# Reviewing antibody edits against a head decoration protein

The target was the head decoration protein from Pseudoalteromonas.

Target sequence (residues cited without a prefix): MEQLIHEQLTAGDRPLTQNTGTFETSQTLPKLTPLGRVTATGNLKKWEPAANDGTQFAKFLTVGTVDTATGAKAAPYYDGGHFNTDLINWPAGATDAQKLGAFDGTPIAIGKVLE

Starting Fv (heavy chain H: and light chain L:, each numbered sequentially): VH: QVQLVQSGAEVKKPGSSVKVSCKASGYSVSSFETHWVRQAPGQGLEWIGYILLPIGFTEYNQNFKDKATITADESTNTAYMELSSLRSEDTAFYFCARENYRLDYWGQGTTVTVSS VL: DIQLTQSPSSLSASVGDRVTMSCKSSQSLLLPDNDKNLLAWYQQKPGKAPKLLIYWGDKLESGVPSRFSGSGSGTDFTLTISSLQPEDIATYYCHQSIFRDTFGGGTKLEIK

Structure prediction before any mutation:
Amino acid sequence: MEQLIHEQLTAGDRPLTQNTGTFETSQTLPKLTPLGRVTATGNLKKWEPAANDGTQFAKFLTVGTVDTATGAKAAPYYDGGHFNTDLINWPAGATDAQKLGAFDGTPIAIGKVLE
Amino acid sequence: QVQLVQSGAEVKKPGSSVKVSCKASGYSVSSFETHWVRQAPGQGLEWIGYILLPIGFTEYNQNFKDKATITADESTNTAYMELSSLRSEDTAFYFCARENYRLDYWGQGTTVTVSS
Amino acid sequence: DIQLTQSPSSLSASVGDRVTMSCKSSQSLLLPDNDKNLLAWYQQKPGKAPKLLIYWGDKLESGVPSRFSGSGSGTDFTLTISSLQPEDIATYYCHQSIFRDTFGGGTKLEIK
Repeated sequence: MEQLIHEQLTAGDRPLTQNTGTFETSQTLPKLTPLGRVTATGNLKKWEPAANDGTQFAKFLTVGTVDTATGAKAAPYYDGGHFNTDLINWPAGATDAQKLGAFDGTPIAIGKVLE
Repeated sequence: QVQLVQSGAEVKKPGSSVKVSCKASGYSVSSFETHWVRQAPGQGLEWIGYILLPIGFTEYNQNFKDKATITADESTNTAYMELSSLRSEDTAFYFCARENYRLDYWGQGTTVTVSS
Repeated sequence: DIQLTQSPSSLSASVGDRVTMSCKSSQSLLLPDNDKNLLAWYQQKPGKAPKLLIYWGDKLESGVPSRFSGSGSGTDFTLTISSLQPEDIATYYCHQSIFRDTFGGGTKLEIK
């Protein structure tokens, strides 16, 4: 029996879903970067676990690269799916426990692709 | 086993267009990004862009935004790249490749020759 | 855009030699918190598609001979062939995928 090897974007069969939102200025984000939403504005920023503006809660992932160095702009983000944790651009210092629970209560789930 | 098979060589006139296909087997094109890379004769590798099929997202090298259009068809497990308004400088080898932070499987390449 | 600069542009060595080549990035390729550098090395023989050798800066791709190794982090990376074989004649490219993929200019390896 030949083993199926999964080194793919998704770690399960949950459909990928996306939306479009405004990313705040002064960000340079690779794909699959965890995002939070600023409570006061609804704008998107990189997930910052130590923040207090709403972005301490991971809710989404970037789809492609996002560059707002010259100003805020609209860009797509994932709001649902089952993603391979090994491909996610986790913030510096994130613990295994923080990664496991980061998206609890959201339509995004985190897992590993079996080998 | 994972394999990418590209369509055959093309000879085209300036101003025409060409559509290169990249058929995947051993995996679904919906589960990986499909990237396209150009190599002009005797030159290095140049990234063109990619598609992620289920959501239809594409991203391009700025130099190719008005030249290349990348699409895919899940029902045939095939990605495509169309080059428009061909010029002699578009003469090159064109490769497709699968990516998950690395380009682990590549097609055999398609030669596109643009000559008057 | 992230620029990758490979050196030397060409290199000549004898079978059995230890060979090294360099890739320098204009920006860090290290993902925060991951110890993952989004830097890969490819071997390309004339008339063939590139073949993946190394990913994440230092991980050997399955099926690639163990004489190949990658090292470095952030902006400075090295590909090493511990004992050069005749079949290693090729051009070697580094590649980054952290921000809109780019390739280095290549190092052409020849055997004396």

All structures and binding changes described here were computed predictions, not measurements.

## Variant 1: CDR-H2

Isoleucine in place of both H:Leu52 and H:Phe57 gave a large predicted loss against the starting design, the initial reference. The leucine had rested on target Leu9, and the phenylalanine on Val63, Gly64 and Pro76. No reliable complex emerged. Isoleucine may have covered that patch less well than a flat ring, but neither edit was isolated.

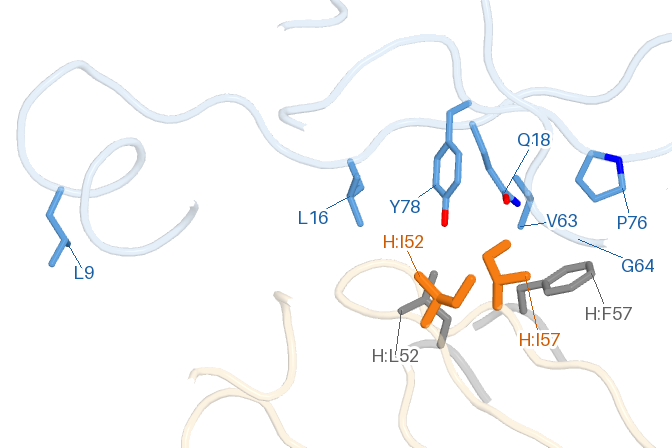
Isoleucines in place of H:Leu52 and H:Phe57 near Leu9, Val63 and Pro76, with old side chains gray, new ones orange and target residues blue. Here and below, any dashes link polar atoms that lie close in one sampled model; the discussion ignores those that don't recur across predictions.

## Variant 2: CDR-H1, H2 and L1

Glutamine in place of H:Glu33 and L:Asp33, with serine in place of H:Ile55, produced a large predicted loss. The edits removed the charge pairing H:Glu33 with target Lys31, the hydrophobic bulk against Val63 and Tyr78, and the aspartate beside Pro91. Without a dependable model, their costs could not be separated.

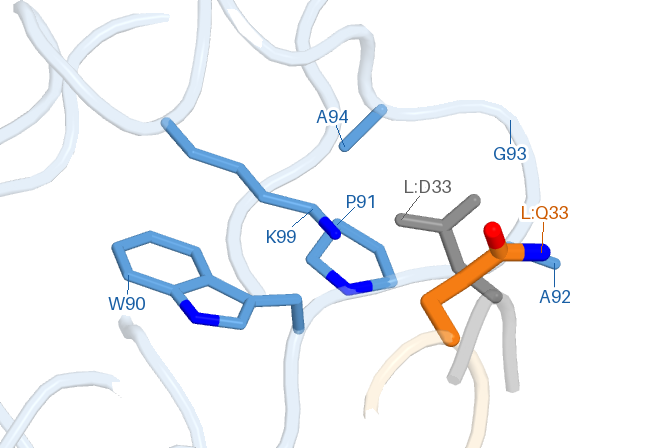
Glutamine in place of L:Asp33, beside Pro91, Ala92 and Gly93.

## Variant 3: CDR-L1 and L3

Glycine in place of L:Asp33, leucine in place of L:Asn34 and tyrosine in place of L:Ile98 brought a predicted gain and became the reference. The glycine backbone hydrogen-bonded to Trp90 and Lys99, replacing contacts from Pro91 to Ala94; its flexibility may have let the loop settle differently. Leucine exchanged a hydrogen bond to Ile88 for packing against Asp86 and Leu87, while tyrosine kept the Pro30 contact.

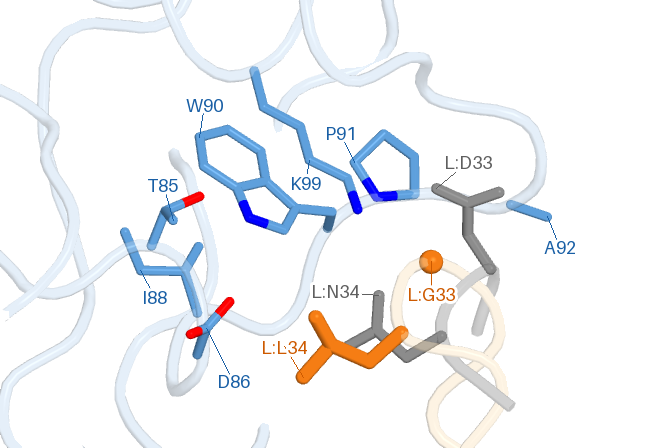
Glycine and leucine in place of L:Asp33 and L:Asn34, near Asp86, Trp90 and Lys99.

## Variant 4: CDR-H3 and L3

Arginine in place of H:Tyr101, phenylalanine in place of L:Tyr98 and tyrosine in place of L:Phe99 left predicted binding about level and were not kept. Arginine preserved the hydrogen bond to the Leu87 backbone, although it brought like charge near Lys31. The light-chain rings still covered Thr28, Leu29, Pro30 and Thr65, but no longer Val66 or Asp67.

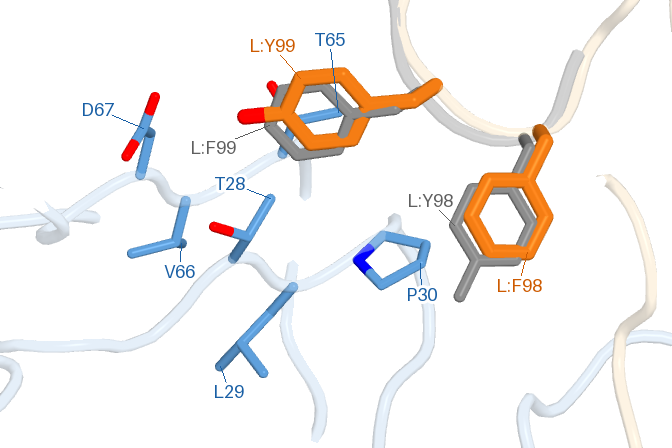
Phenylalanine and tyrosine in place of L:Tyr98 and L:Phe99, near Pro30 and Thr65.

## Variant 5: CDR-H2 and L1

With leucine in place of H:Pro54 and proline in place of L:Gly33, the predicted loss was large. The original proline had touched Leu16, and the glycine had bonded to Trp90 and Lys99. The new arrangement was uncertain, but proline, being rigid and lacking an amide hydrogen, plausibly disrupted that backbone pairing.

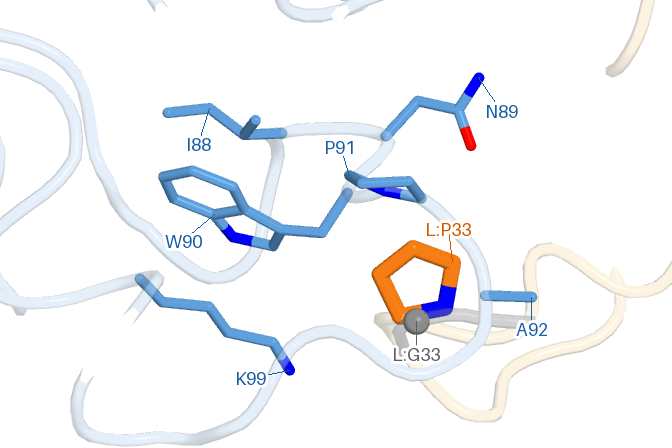
Proline in place of L:Gly33, near Trp90 and Lys99.

## Variant 6: CDR-H2, H3 and L1

Leucine in place of H:Ile55 and H:Tyr101, isoleucine in place of H:Phe57 and phenylalanine in place of L:Leu34 led to a large predicted loss. The binder could not be placed reliably. Two rings had gone, one from Lys31 and Leu87, the other from the Val63 patch. Sharing H:Ile57 with variant 1 made that edit a suspect, though an unproven one.

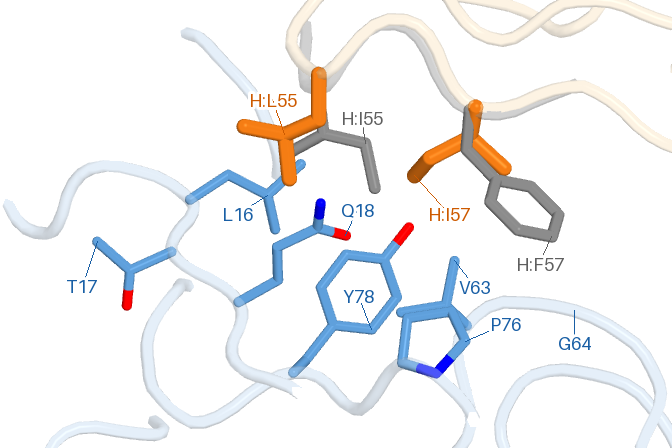
Leucine and isoleucine in place of H:Ile55 and H:Phe57, near Gln18, Val63 and Tyr78.

## Variant 7: CDR-H2, H3, L1 and L3

This variant put aspartate in place of H:Tyr50, tyrosine in place of H:Asn100, glutamine in place of L:Leu31 and phenylalanine in place of L:Tyr98, for a predicted loss. Aspartate gained a salt bridge to Lys31, and glutamine added hydrogen bonds around Asn89. However, H:Tyr100 bonded to Asn84 instead of Glu7, and H:Tyr101 lost its bond to Leu87. Disturbing CDR-H3 may have outweighed the additions.

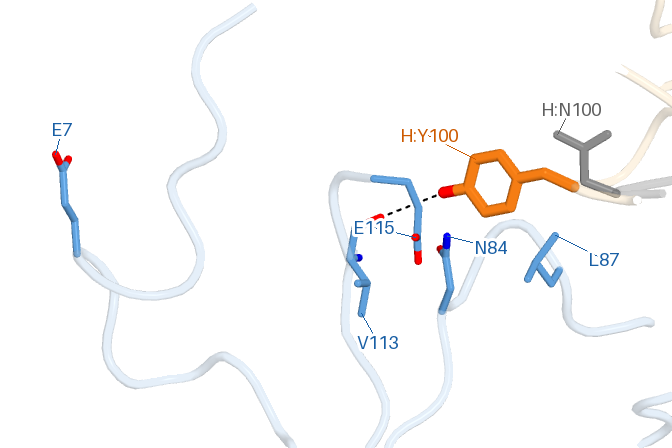
Tyrosine in place of H:Asn100, near Glu7, Asn84 and Leu87.

## Variant 8: CDR-H3 and L1

Histidine in place of H:Arg102 and glutamate in place of L:Pro32 yielded a predicted gain, and both were carried forward. The contacts did not explain it: arginine's salt bridge to Glu7 disappeared, and glutamate lay against Ala92 as proline had.

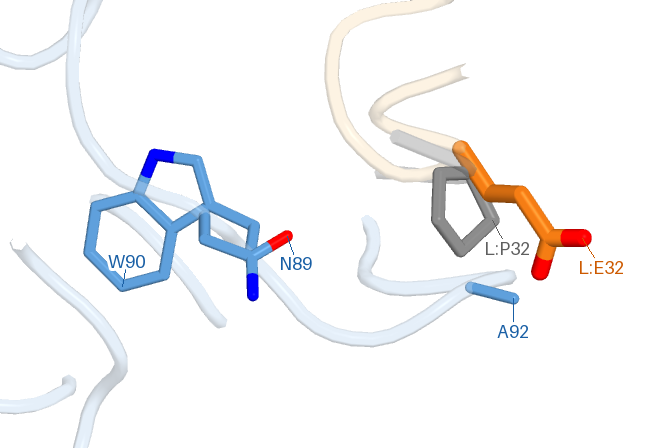
Glutamate in place of L:Pro32, near Asn89 and Ala92.

## Variant 9: CDR-H1 and H2

Lysine in place of H:Ser31 and isoleucine in place of H:Leu52 advanced the reference with a predicted gain. Lysine retained the backbone bond to Leu9, while its greater reach probably enabled the added Gln8 packing and Thr10 hydrogen bond. Isoleucine only grazed Leu9, and its acceptance here pointed further toward H:Ile57 as the problem in variant 1.

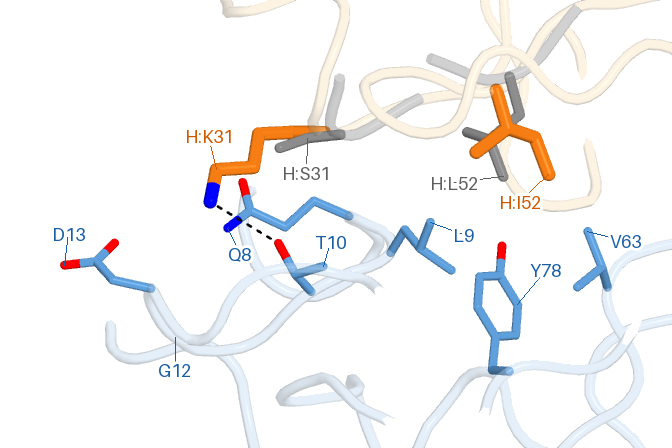
Lysine and isoleucine in place of H:Ser31 and H:Leu52, near Gln8, Leu9 and Thr10.

## Variant 10: CDR-H2, H3 and L1

Phenylalanine in place of H:Tyr50, leucine in place of H:Tyr105 and glutamate in place of L:Leu34 resulted in a predicted loss. Neither heavy-chain position had much target contact. Glutamate reached Trp90 and formed a salt bridge with Lys99, but abandoned leucine's packing from Asp86 to Ile88, which may have been worth more.

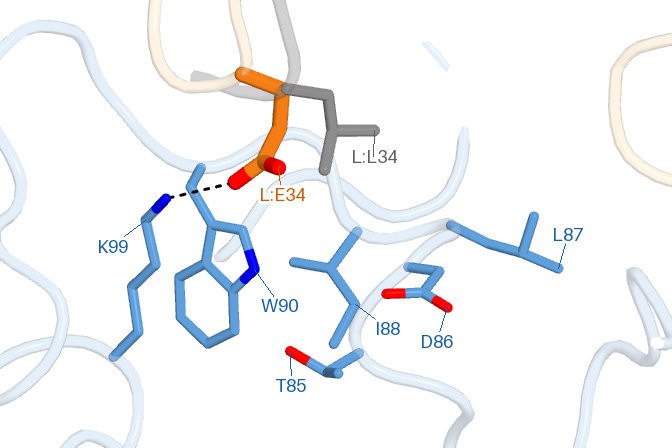
Glutamate in place of L:Leu34, near Leu87, Trp90 and Lys99.

## Variant 11: CDR-H1 and L1

Threonine in place of H:Ser30, methionine in place of L:Leu31 and alanine in place of L:Leu38 gave a predicted gain and were retained. Methionine took over leucine's contact with Asn89, and the other two positions made no lasting contact. Nearby, L:Phe99 gained Pro30 while L:Leu34 lost Ile88, leaving no clear explanation.

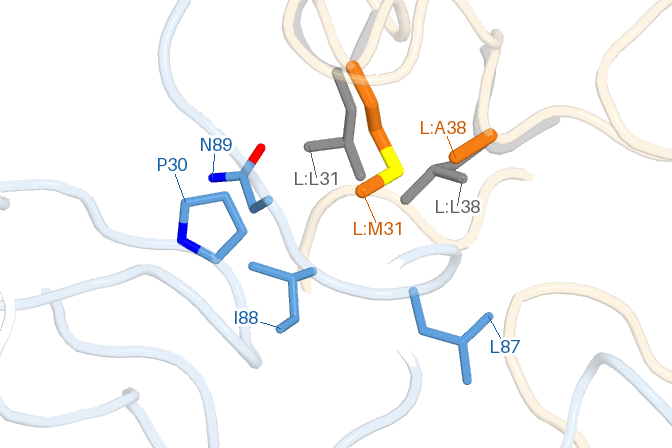
Methionine and alanine in place of L:Leu31 and L:Leu38, near Pro30 and Asn89.

## Variant 12: CDR-H2 and L3

Valine in place of H:Ile55 and glycine in place of L:Arg100 made no appreciable predicted difference, so the reference stood. Valine still packed against Leu16, Gln18 and Tyr78, and its backbone bonded to Gln18. Glycine gave up most of arginine's contact with Thr65.

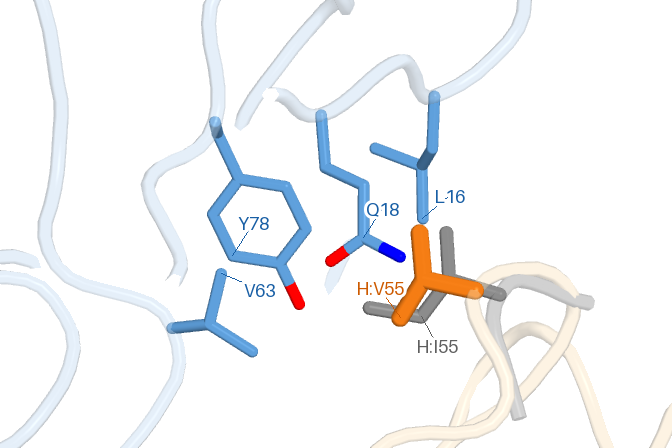
Valine in place of H:Ile55, near Leu16, Gln18 and Tyr78.

## Variant 13: CDR-H2, H3 and L3

Proline in place of H:Ile52, isoleucine in place of H:Arg98 and lysine in place of L:Tyr98 caused a large predicted loss. Proline met Val63 and neighboring H:Leu53 gained contacts, but H:Lys31 lost its hold on Gln8, Leu9 and Thr10, suggesting that the loops had shifted. L:Lys98 scarcely reached Pro30. H:Arg98 had made no stable target contact, so any effect there was probably indirect.

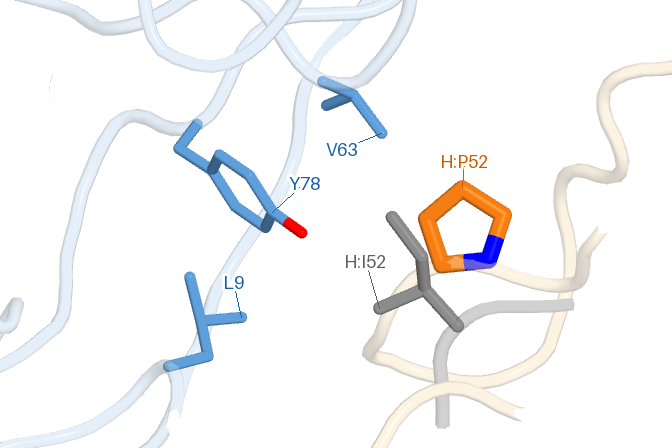
Proline in place of H:Ile52, near Leu9, Val63 and Tyr78.

## Variant 14: CDR-H2, H3, L1 and L3

Valine in place of H:Ile55 and L:Leu29, with glycine in place of H:Glu99 and L:Arg100, produced a predicted gain and a new reference. H:Val55 again bonded to Gln18, H:Val2 reached Gln3, and L:Lys36 bonded to the Asp86 backbone, although H:Glu99's salt bridge to Lys31 was gone. Since variant 12 had been neutral, H:Gly99, L:Val29 or both likely contributed, perhaps through loop shape, as neither steadily touched the target.

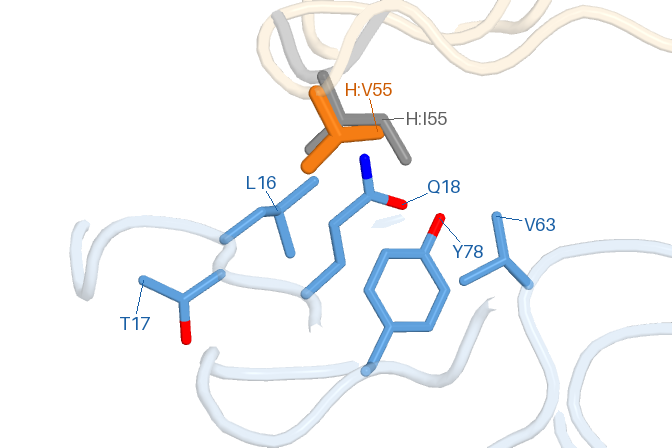
Valine in place of H:Ile55, beside Leu16, Thr17 and Gln18.

## Variant 15: CDR-H3, L2 and L3

Tyrosine in place of H:Asn100, histidine in place of L:Trp56, lysine in place of L:Ser97 and methionine in place of L:Phe99 amounted to a predicted loss. Tyrosine made new contacts but, as in variant 7, dropped asparagine's bond to Glu7. Histidine lacked tryptophan's Leu87 packing, and lysine put positive charge beside target Lys31. Any of these could have hurt, whereas methionine preserved phenylalanine's contacts.

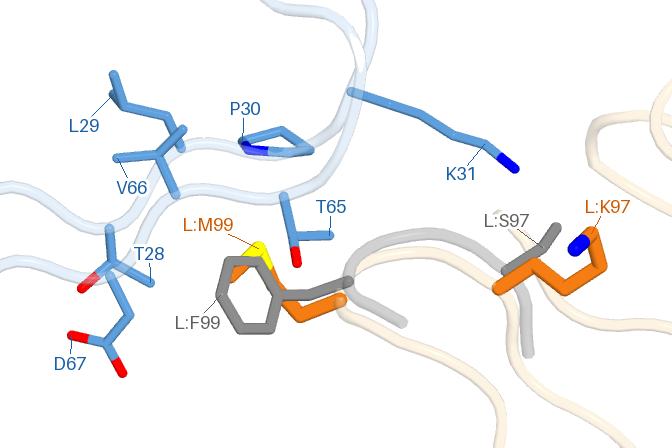
Lysine and methionine in place of L:Ser97 and L:Phe99, near Pro30, Lys31 and Thr65.

## Variant 16: CDR-H2

With histidine in place of H:Tyr50 and isoleucine in place of H:Leu53, predicted binding was essentially unchanged, and neither edit was adopted. Tyrosine had merely brushed Lys31, Val63 and Gly64, and leucine had skimmed Leu16. Their replacements made no lasting contact, but there was apparently little to lose.

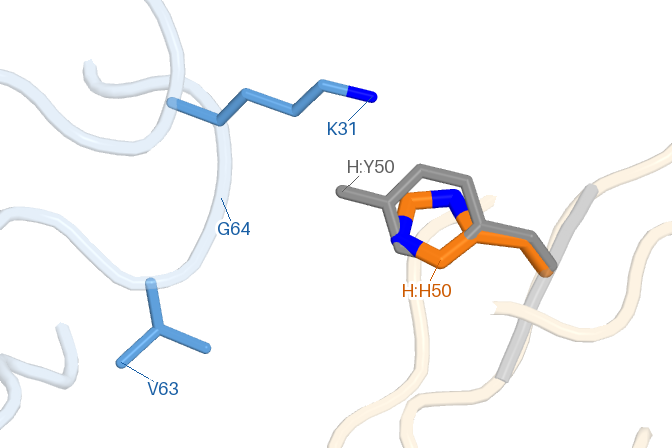
Histidine in place of H:Tyr50, near Lys31, Val63 and Gly64.

## Variant 17: CDR-H1, L1 and L3

Glutamate in place of H:Lys31, tyrosine in place of L:Gly33 and glutamine in place of L:Phe99 brought a large predicted loss. Glutamate lost the Thr10 bond, and polar glutamine surrendered most of the packing around Leu29 and Thr65. Tyrosine packed against Trp90 and bonded to Asp96, but glycine's backbone bonds vanished, again suggesting that this position favored minimal bulk.

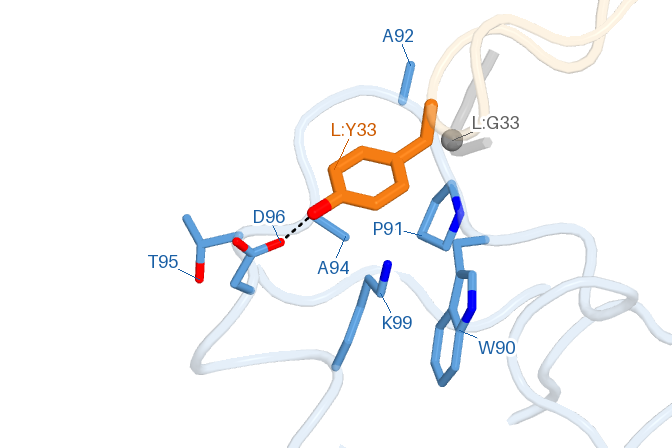
Tyrosine in place of L:Gly33, near Trp90, Asp96 and Lys99.

## What the predictions favored

Variant 14 was the best design, with a large predicted gain over the start and a confidently modelled interface. It accumulated the edits of variants 3, 8, 9, 11 and 14.

Final sequence: VH: QVQLVQSGAEVKKPGSSVKVSCKASGYSVTKFETHWVRQAPGQGLEWIGYIILPVGFTEYNQNFKDKATITADESTNTAYMELSSLRSEDTAFYFCARGNYHLDYWGQGTTVTVSS VL: DIQLTQSPSSLSASVGDRVTMSCKSSQSVLMEGLDKNALAWYQQKPGKAPKLLIYWGDKLESGVPSRFSGSGSGTDFTLTISSLQPEDIATYYCHQSYFGDTFGGGTKLEIK

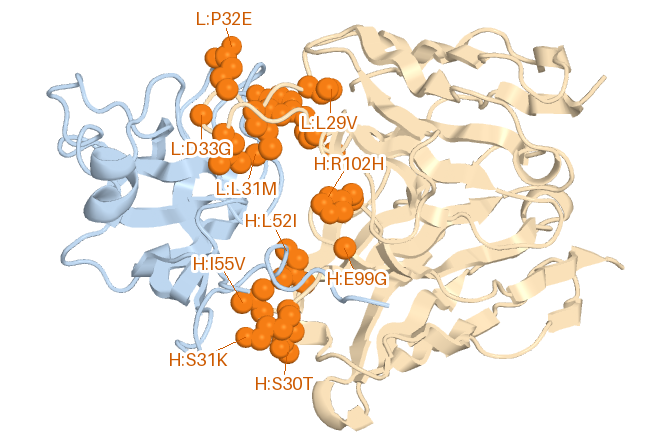
The final complex, with the target pale blue, the binder pale orange and side chains differing from the start as orange spheres.

Because edits came in groups, individual preferences remained inferences. On the heavy chain, the predictions favored a long hydrogen-bond donor, H:Lys31, along Gln8 to Thr10, valine or isoleucine at H:55 against Leu16 and Tyr78, and aromatic H:Phe57 over Val63 and Pro76. Acidic H:Glu33 paired with target Lys31, small polar H:Asn100 bonded to Glu7, and H:Tyr101 covered Leu87.

On the light chain, they favored L:Gly33 for backbone bonding to Trp90 and Lys99, hydrophobic L:Leu34 and L:Trp56 against Leu87, and aromatic rings at L:98 and L:99 around Pro30 and Thr65.

The edits to avoid, judging by the predicted losses they accompanied, included isoleucine at H:57, proline at H:52, tyrosine at H:100, bulky or rigid residues at L:33, and lysine or glutamine replacing the CDR-L3 rings. Salt bridges were a poor guide: two variants that added one were predicted losses, and two that removed one were predicted gains.